Designing a minibinder for a putative tellurium resistance protein

A phenylalanine on a surface loop marks the binding site on this target, a putative tellurium resistance protein from Gordonia. Other aromatic residues and several aspartates lie around it.

Target sequence, possibly a single domain: MSAMDPPATVTSVTFGIGWDGVSAGGRAGLDLDLSAFALDAAGAIVSDQHFVFFNNAMSPERAIVHAGLPSAQFQETMTVHTGQLGSSVRRVVVGVTAYNGEGNFGRFSGGHIAVSDSVGGQLADYDLYLHMAGALAVAYGEVYRDGGGWRFRALGERFDSLGAMAATYGVNV

Starting minibinder, 77 residues: SLNTFVRLSYRRLSSPEMQEVKEKHPEIYEEFEKEVLELIEEYVENPDMTPDEFQGEAKRIKKELEEKDEEAEEKAQ

This is the structural model for those sequences.
Amino acid sequence: MSAMDPPATVTSVTFGIGWDGVSAGGRAGLDLDLSAFALDAAGAIVSDQHFVFFNNAMSPERAIVHAGLPSAQFQETMTVHTGQLGSSVRRVVVGVTAYNGEGNFGRFSGGHIAVSDSVGGQLADYDLYLHMAGALAVAYGEVYRDGGGWRFRALGERFDSLGAMAATYGVNV
Amino acid sequence: SLNTFVRLSYRRLSSPEMQEVKEKHPEIYEEFEKEVLELIEEYVENPDMTPDEFQGEAKRIKKELEEKDEEAEEKAQ
């Protein structure tokens, strides 16, 4: 996956996840959540309110929005409105955490993550679990400032937990 | 100082979402508030409780709230 230059009119990037058990829901024991970390030039969270996830669904400036309402394709989305981010924010990392699981991502299959922009561009589309076995949290991708605009790149860093991922980005845990 | 997980849990109690629950179903909100405050107290006072255990419990409490709120809305129609 190569970095792409979104059109100048792109105003947001959305990460969506769907996984097996939508009809069985969390009753099959799988409970996932998207999280986002808005980071400064040093790679550290700009404030604790810029850690966006199930327990803090919107950043203070409303630029990063977590939605847990199911759709036809996705059970959760994280939307980054790049034009609304303060200048101190240089990157927004988006990841997924497994909660209440009896194991890790490798126990589950059929998960899907897609990343799209506000003008219909598909930035990424891949299996949620295929390359992330053995982890309880994964940083999947980020949007970052470059050349006066924003670009997307895939990540793939695995963490033992949400706490470990959050600590890596400077959240006080 | 309090860690981010605790601060965000306190802040959520006054969020617009929770204030709507409080207005429509104050007894459900009061139960949720009690559970969140008890979890925070346990976490602050228990050196063996990890941050990840705290967030796992916070997620469980949120799911229980959502189930009770949905049941109450269905019965109110």

That phenylalanine is target F54, and the binder meets the site mainly through helices 1 and 4. All structures and binding outcomes here are computational estimates, and none has been measured. Each round makes one or more swaps in the parent sequence, the best design so far, and is judged against it.

Problem 1. Binder Q55, in helix 4, rests against target F53. What does Q55I do?

Solution. The variant is predicted to bind better and becomes the parent sequence. I55 touches target F53, F54 and L162, a nonpolar patch that probably suits a branched hydrocarbon more than a polar amide.

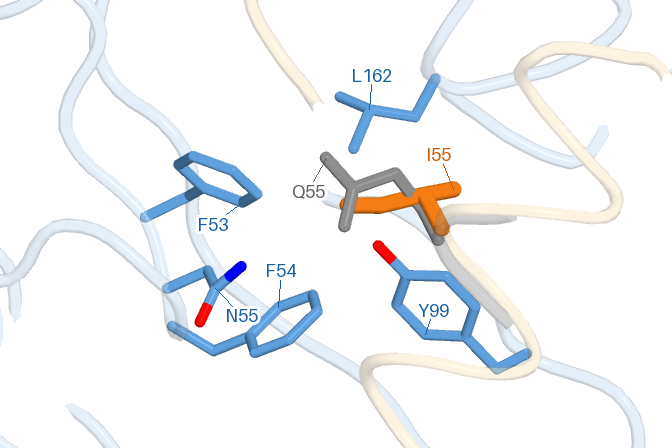
Q55I near target F53, F54 and L162, with the old side chain gray, the new one orange and target residues blue. Only one of the repeated predictions is pictured each time, with dashes for its possible hydrogen bonds; the text counts only contacts that most of the models share.

Problem 2. Binder K62, in helix 4, leans on target F54. How does K62L fare?

Solution. It ranks far lower and is dropped. Leucine still meets F54, but the binder shifts: its F5 trades target L162 and G163 for F53, and its L8 leaves target Q49. That distant rearrangement may explain the loss.

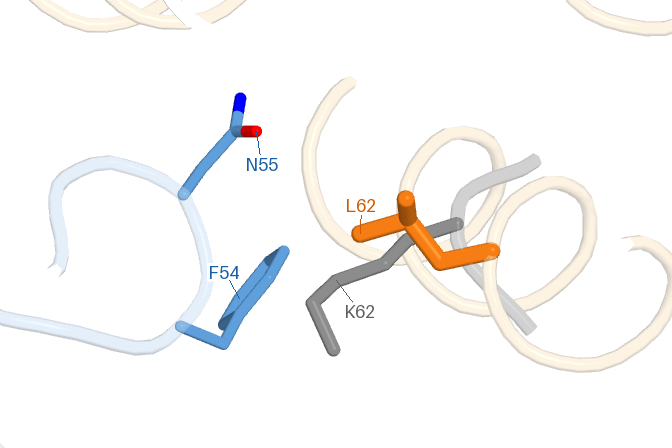
K62L beside target F54 and N55.

Problem 3. The binder's terminal S1 grazes target N172, and R11 in helix 1 lies against target Q49. What follows from S1G with R11L?

Solution. The pair underperforms badly in silico. G1 still grazes N172, L11 scarcely reaches Q49, and binder F5 loses target L162. Leucine may suit this polar edge poorly, though neither swap is tested alone.

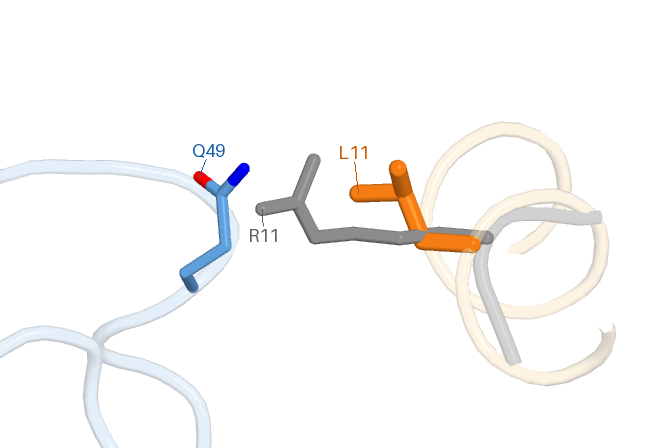
R11L beside target Q49.

Problem 4. In helix 4, binder D52 hydrogen-bonds to target S161 and the G163 backbone. Binder K59 forms salt bridges with target D31 and D33 and lies against F54 and Y99. What about D52R with K59F?

Solution. Predicted binding is far worse, and no reliable bound arrangement emerges. Phenylalanine cannot pair with aspartates, and arginine reverses the charge at 52, so either swap could be responsible.

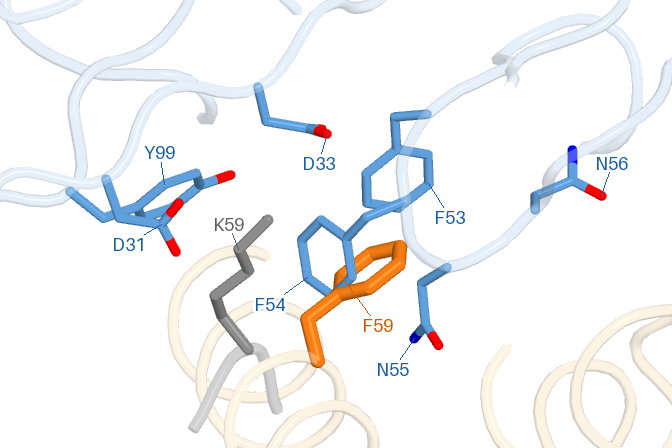
K59F laid onto the parent's pose, near target D31, D33, F54 and Y99.

Problem 5. In helix 1, binder F5 nestles among target F51, L162, G163 and V173, while binder S9 hydrogen-bonds to target N55. How do F5M and S9T perform together?

Solution. They rank lower. T9 keeps the hydrogen bond, but M5 retains only F51 and V173. Methionine may fill the pocket less well than a ring, although threonine could share the blame.

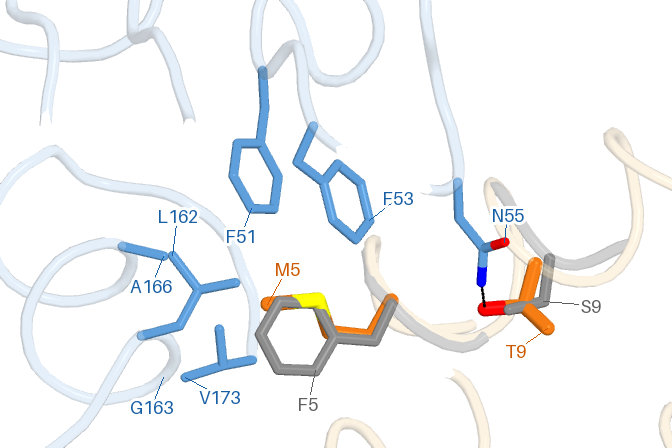
F5M and S9T with target F51, N55, L162 and V173.

Problem 6. Binder L8, in helix 1, touches target Q49, F53 and N56, and its neighbor S9 bonds to target N55. What comes of L8H with S9A?

Solution. This pair outperforms the parent sequence in silico, and both swaps carry forward. H8 keeps leucine's contacts and adds a hydrogen bond to the target D48 backbone, while A9 only brushes N55. Binder F5 gains target F53 and A166, though some contacts elsewhere lapse. Histidine's polar ring plausibly suits this mixed surface, but helix-friendly alanine may also contribute.

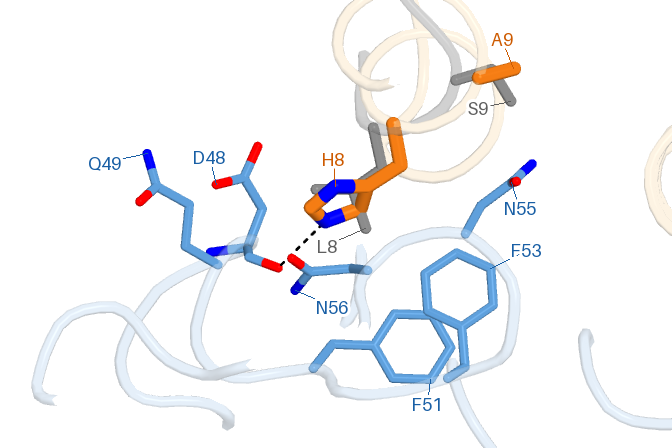
L8H and S9A with target D48, Q49, F53, N55 and N56.

Problem 7. Binder R12, in helix 1, rests on target N55, and binder K59 pairs with target D31 and D33. What is the effect of R12K with K59Y?

Solution. The variant ranks far lower and cannot be placed reliably on the target. Losing the charge at 59 is a likely cause, though the shorter side chain at 12 may matter too.

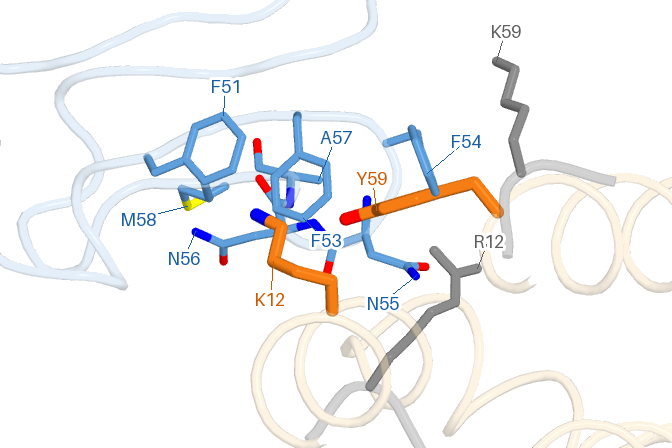
R12K and K59Y laid onto the parent's pose, near target F54, N55 and N56.

Problem 8. Binder T4, in helix 1, touches target D48 and V171 and shares a backbone hydrogen bond with N172. Binder K59 meets target D31, D33, F54 and Y99. How does T4I with K59W compare?

Solution. It is predicted to bind far worse, with no dependable pose. The swaps remove a hydroxyl and a positive charge near target aspartates, and either loss might be costly.

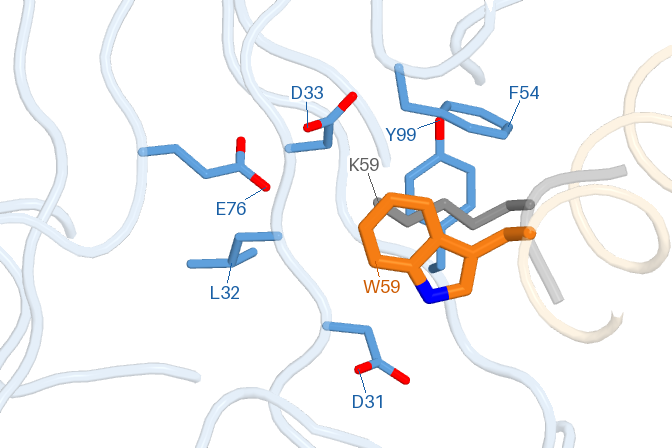
K59W among target D31, D33, F54 and Y99.

Problem 9. In helix 4, binder P51 contacts target V173, and binder K62 contacts target F54. What happens with P51L and K62L?

Solution. The design ranks higher and becomes the parent sequence. Both leucines keep those nonpolar partners, and binder I55 gains target Y99. K62L alone fared far worse in round 2, so its effect seems to depend on context. Replacing proline may let helix 4 settle differently, but H8 and A9 are also new since that round.

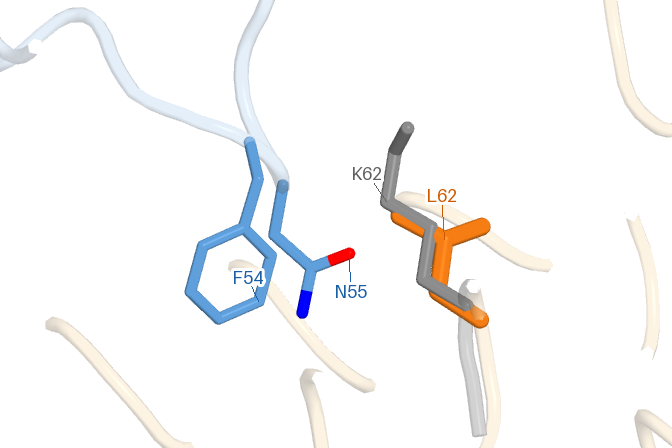
K62L next to target F54 and N55.

Problem 10. Binder R11 now only skims target D48 and Q49. What does R11P do?

Solution. It underperforms severely in silico, leaving the binder's placement uncertain. Proline lacks the backbone NH that a helix uses for hydrogen bonding, so it probably distorts helix 1.

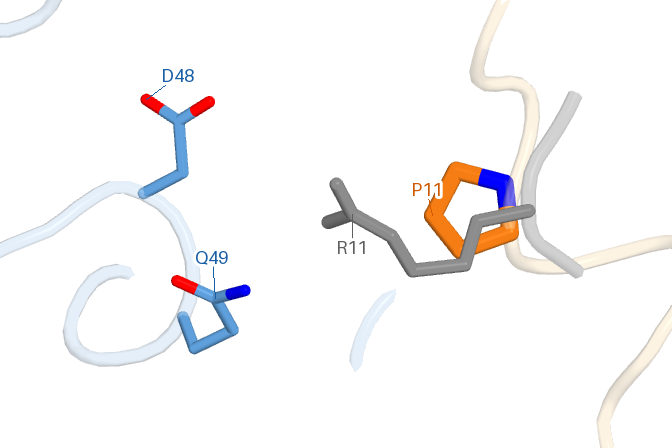
R11P laid onto the parent's pose, near target D48 and Q49.

Problem 11. Binder F5 sits among target F51, F53, L162, G163, A166 and V173. How does F5W fare?

Solution. It ranks far lower. Tryptophan keeps all those neighbors and adds target V171, so the contacts do not explain the result. Together with round 5, this suggests a pocket matched to phenylalanine's size and shape.

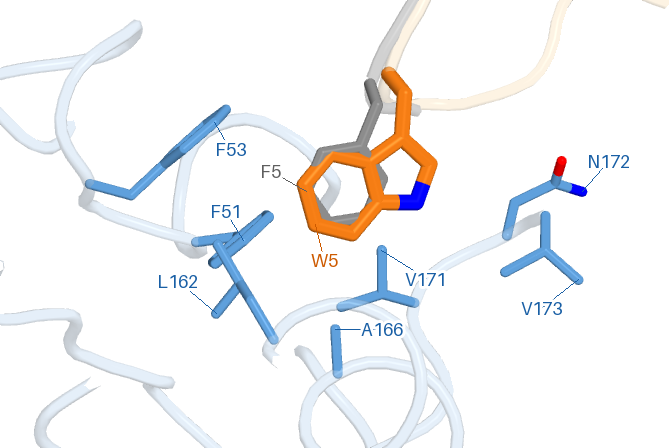
F5W among target F51, F53, L162, A166, V171 and V173.

Problem 12. Binder R12 hydrogen-bonds to the target F54 backbone and lies along N55. What follows from R12E?

Solution. Far worse binding is predicted, without a trustworthy pose. Glutamate cannot donate arginine's hydrogen bond, and its negative charge may be unwelcome at an acidic site.

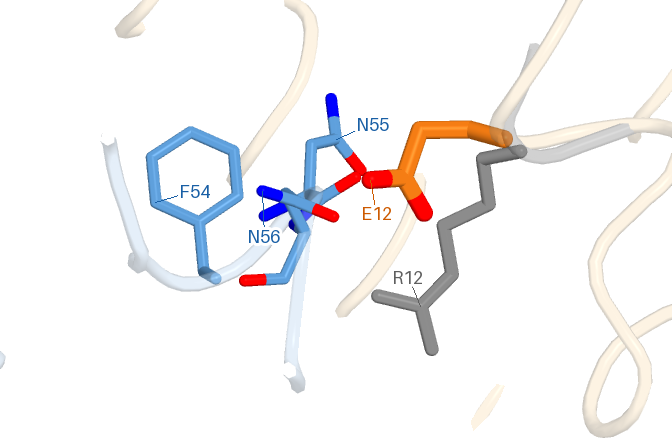
R12E laid onto the parent's pose, near target F54, N55 and N56.

Problem 13. Binder T4 hydrogen-bonds to target D48 and N172 and fits against D48 and V171. Where does T4N rank?

Solution. It ranks far below the parent sequence. Asparagine still bonds to D48 and N172 and touches V171, and binder R11 gains a salt bridge to D48. However, threonine's close fit against D48 and its additional bond to the N172 backbone disappear, and binder R12 leaves target N55. These modest changes explain the large drop only partly.

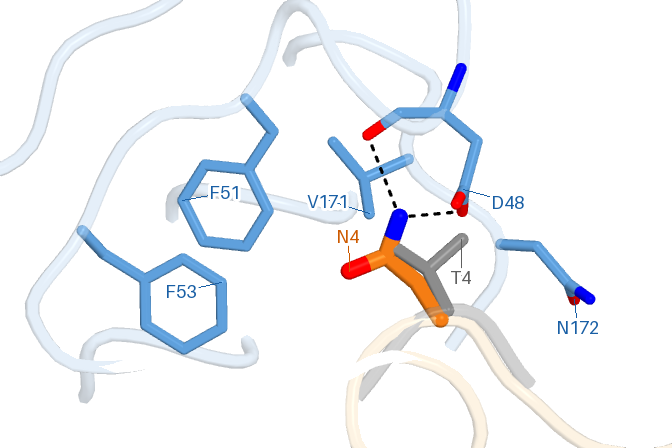
T4N with target D48, V171 and N172.

Problem 14. Binder K63, in helix 4, forms a salt bridge with target D31. What does K63S change?

Solution. The variant is predicted to bind worse. Short, neutral serine makes no lasting contact with the target, so the missing charge pair is the likely reason.

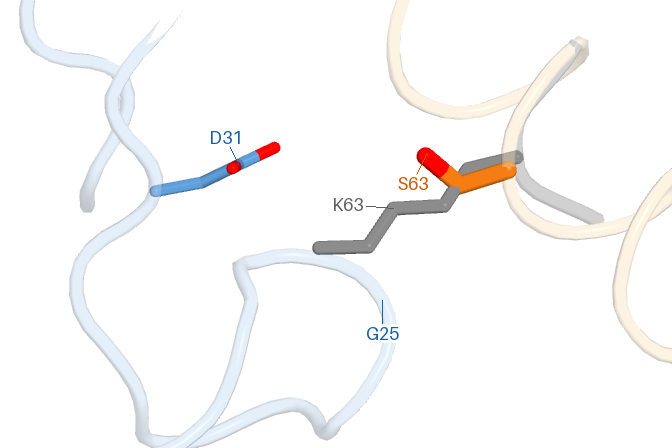
K63S near target G25 and D31.

Problem 15. Binder I28, in helix 3, has no consistent target contact. Binder K59 pairs with target D31 and touches D33, F54 and Y99. How do I28V and K59Y perform?

Solution. They underperform heavily in silico, and no pose is convincing. I28V might disturb the binder's fold, but every round placing an aromatic residue at 59 ends this way. That points to the lost lysine, although it is never swapped alone.

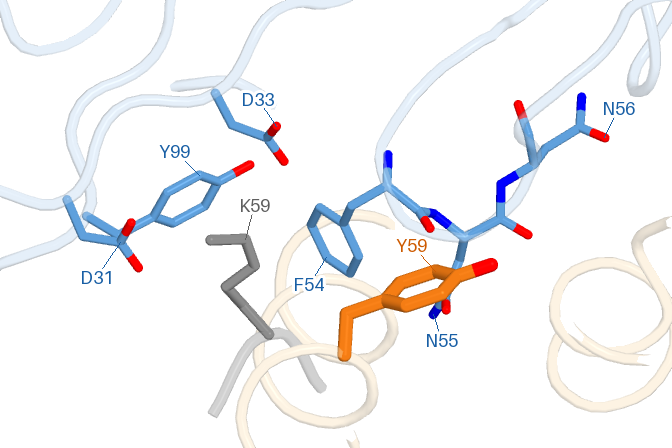
K59Y laid onto the parent's pose, near target D31, D33, F54 and Y99.

The best design carries L8H, S9A, P51L, Q55I and K62L. It ranks far higher than the start, with a confidently predicted interface.

Final sequence: SLNTFVRHAYRRLSSPEMQEVKEKHPEIYEEFEKEVLELIEEYVENPDMTLDEFIGEAKRILKELEEKDEEAEEKAQ

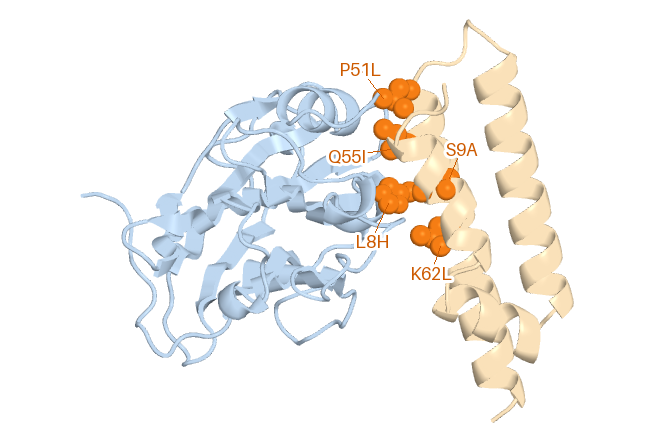
The final complex, with the target pale blue, the binder pale orange and side chains that differ from the start as orange spheres.

On binder helix 1, the predictions favor threonine at 4 against target D48, V171 and N172, and phenylalanine at 5 in the pocket around target F51, L162 and V173. They also favor histidine at 8, introduced alongside alanine at 9, and arginine at 12. These side chains reach the target backbone at D48 and F54, respectively.

On helix 4, they favor isoleucine at 55 against target F54 and Y99, and leucines at 51 and 62, taken together, against target V173 and F54. Lysines at 59 and 63 complement the acidic patch around target D31.

The predictions argue against aromatic residues at binder position 59, losing the charge at 63, reversing it at 12, putting proline inside helix 1, and resizing the side chains at 4 and 5, even when the replacement adds contacts.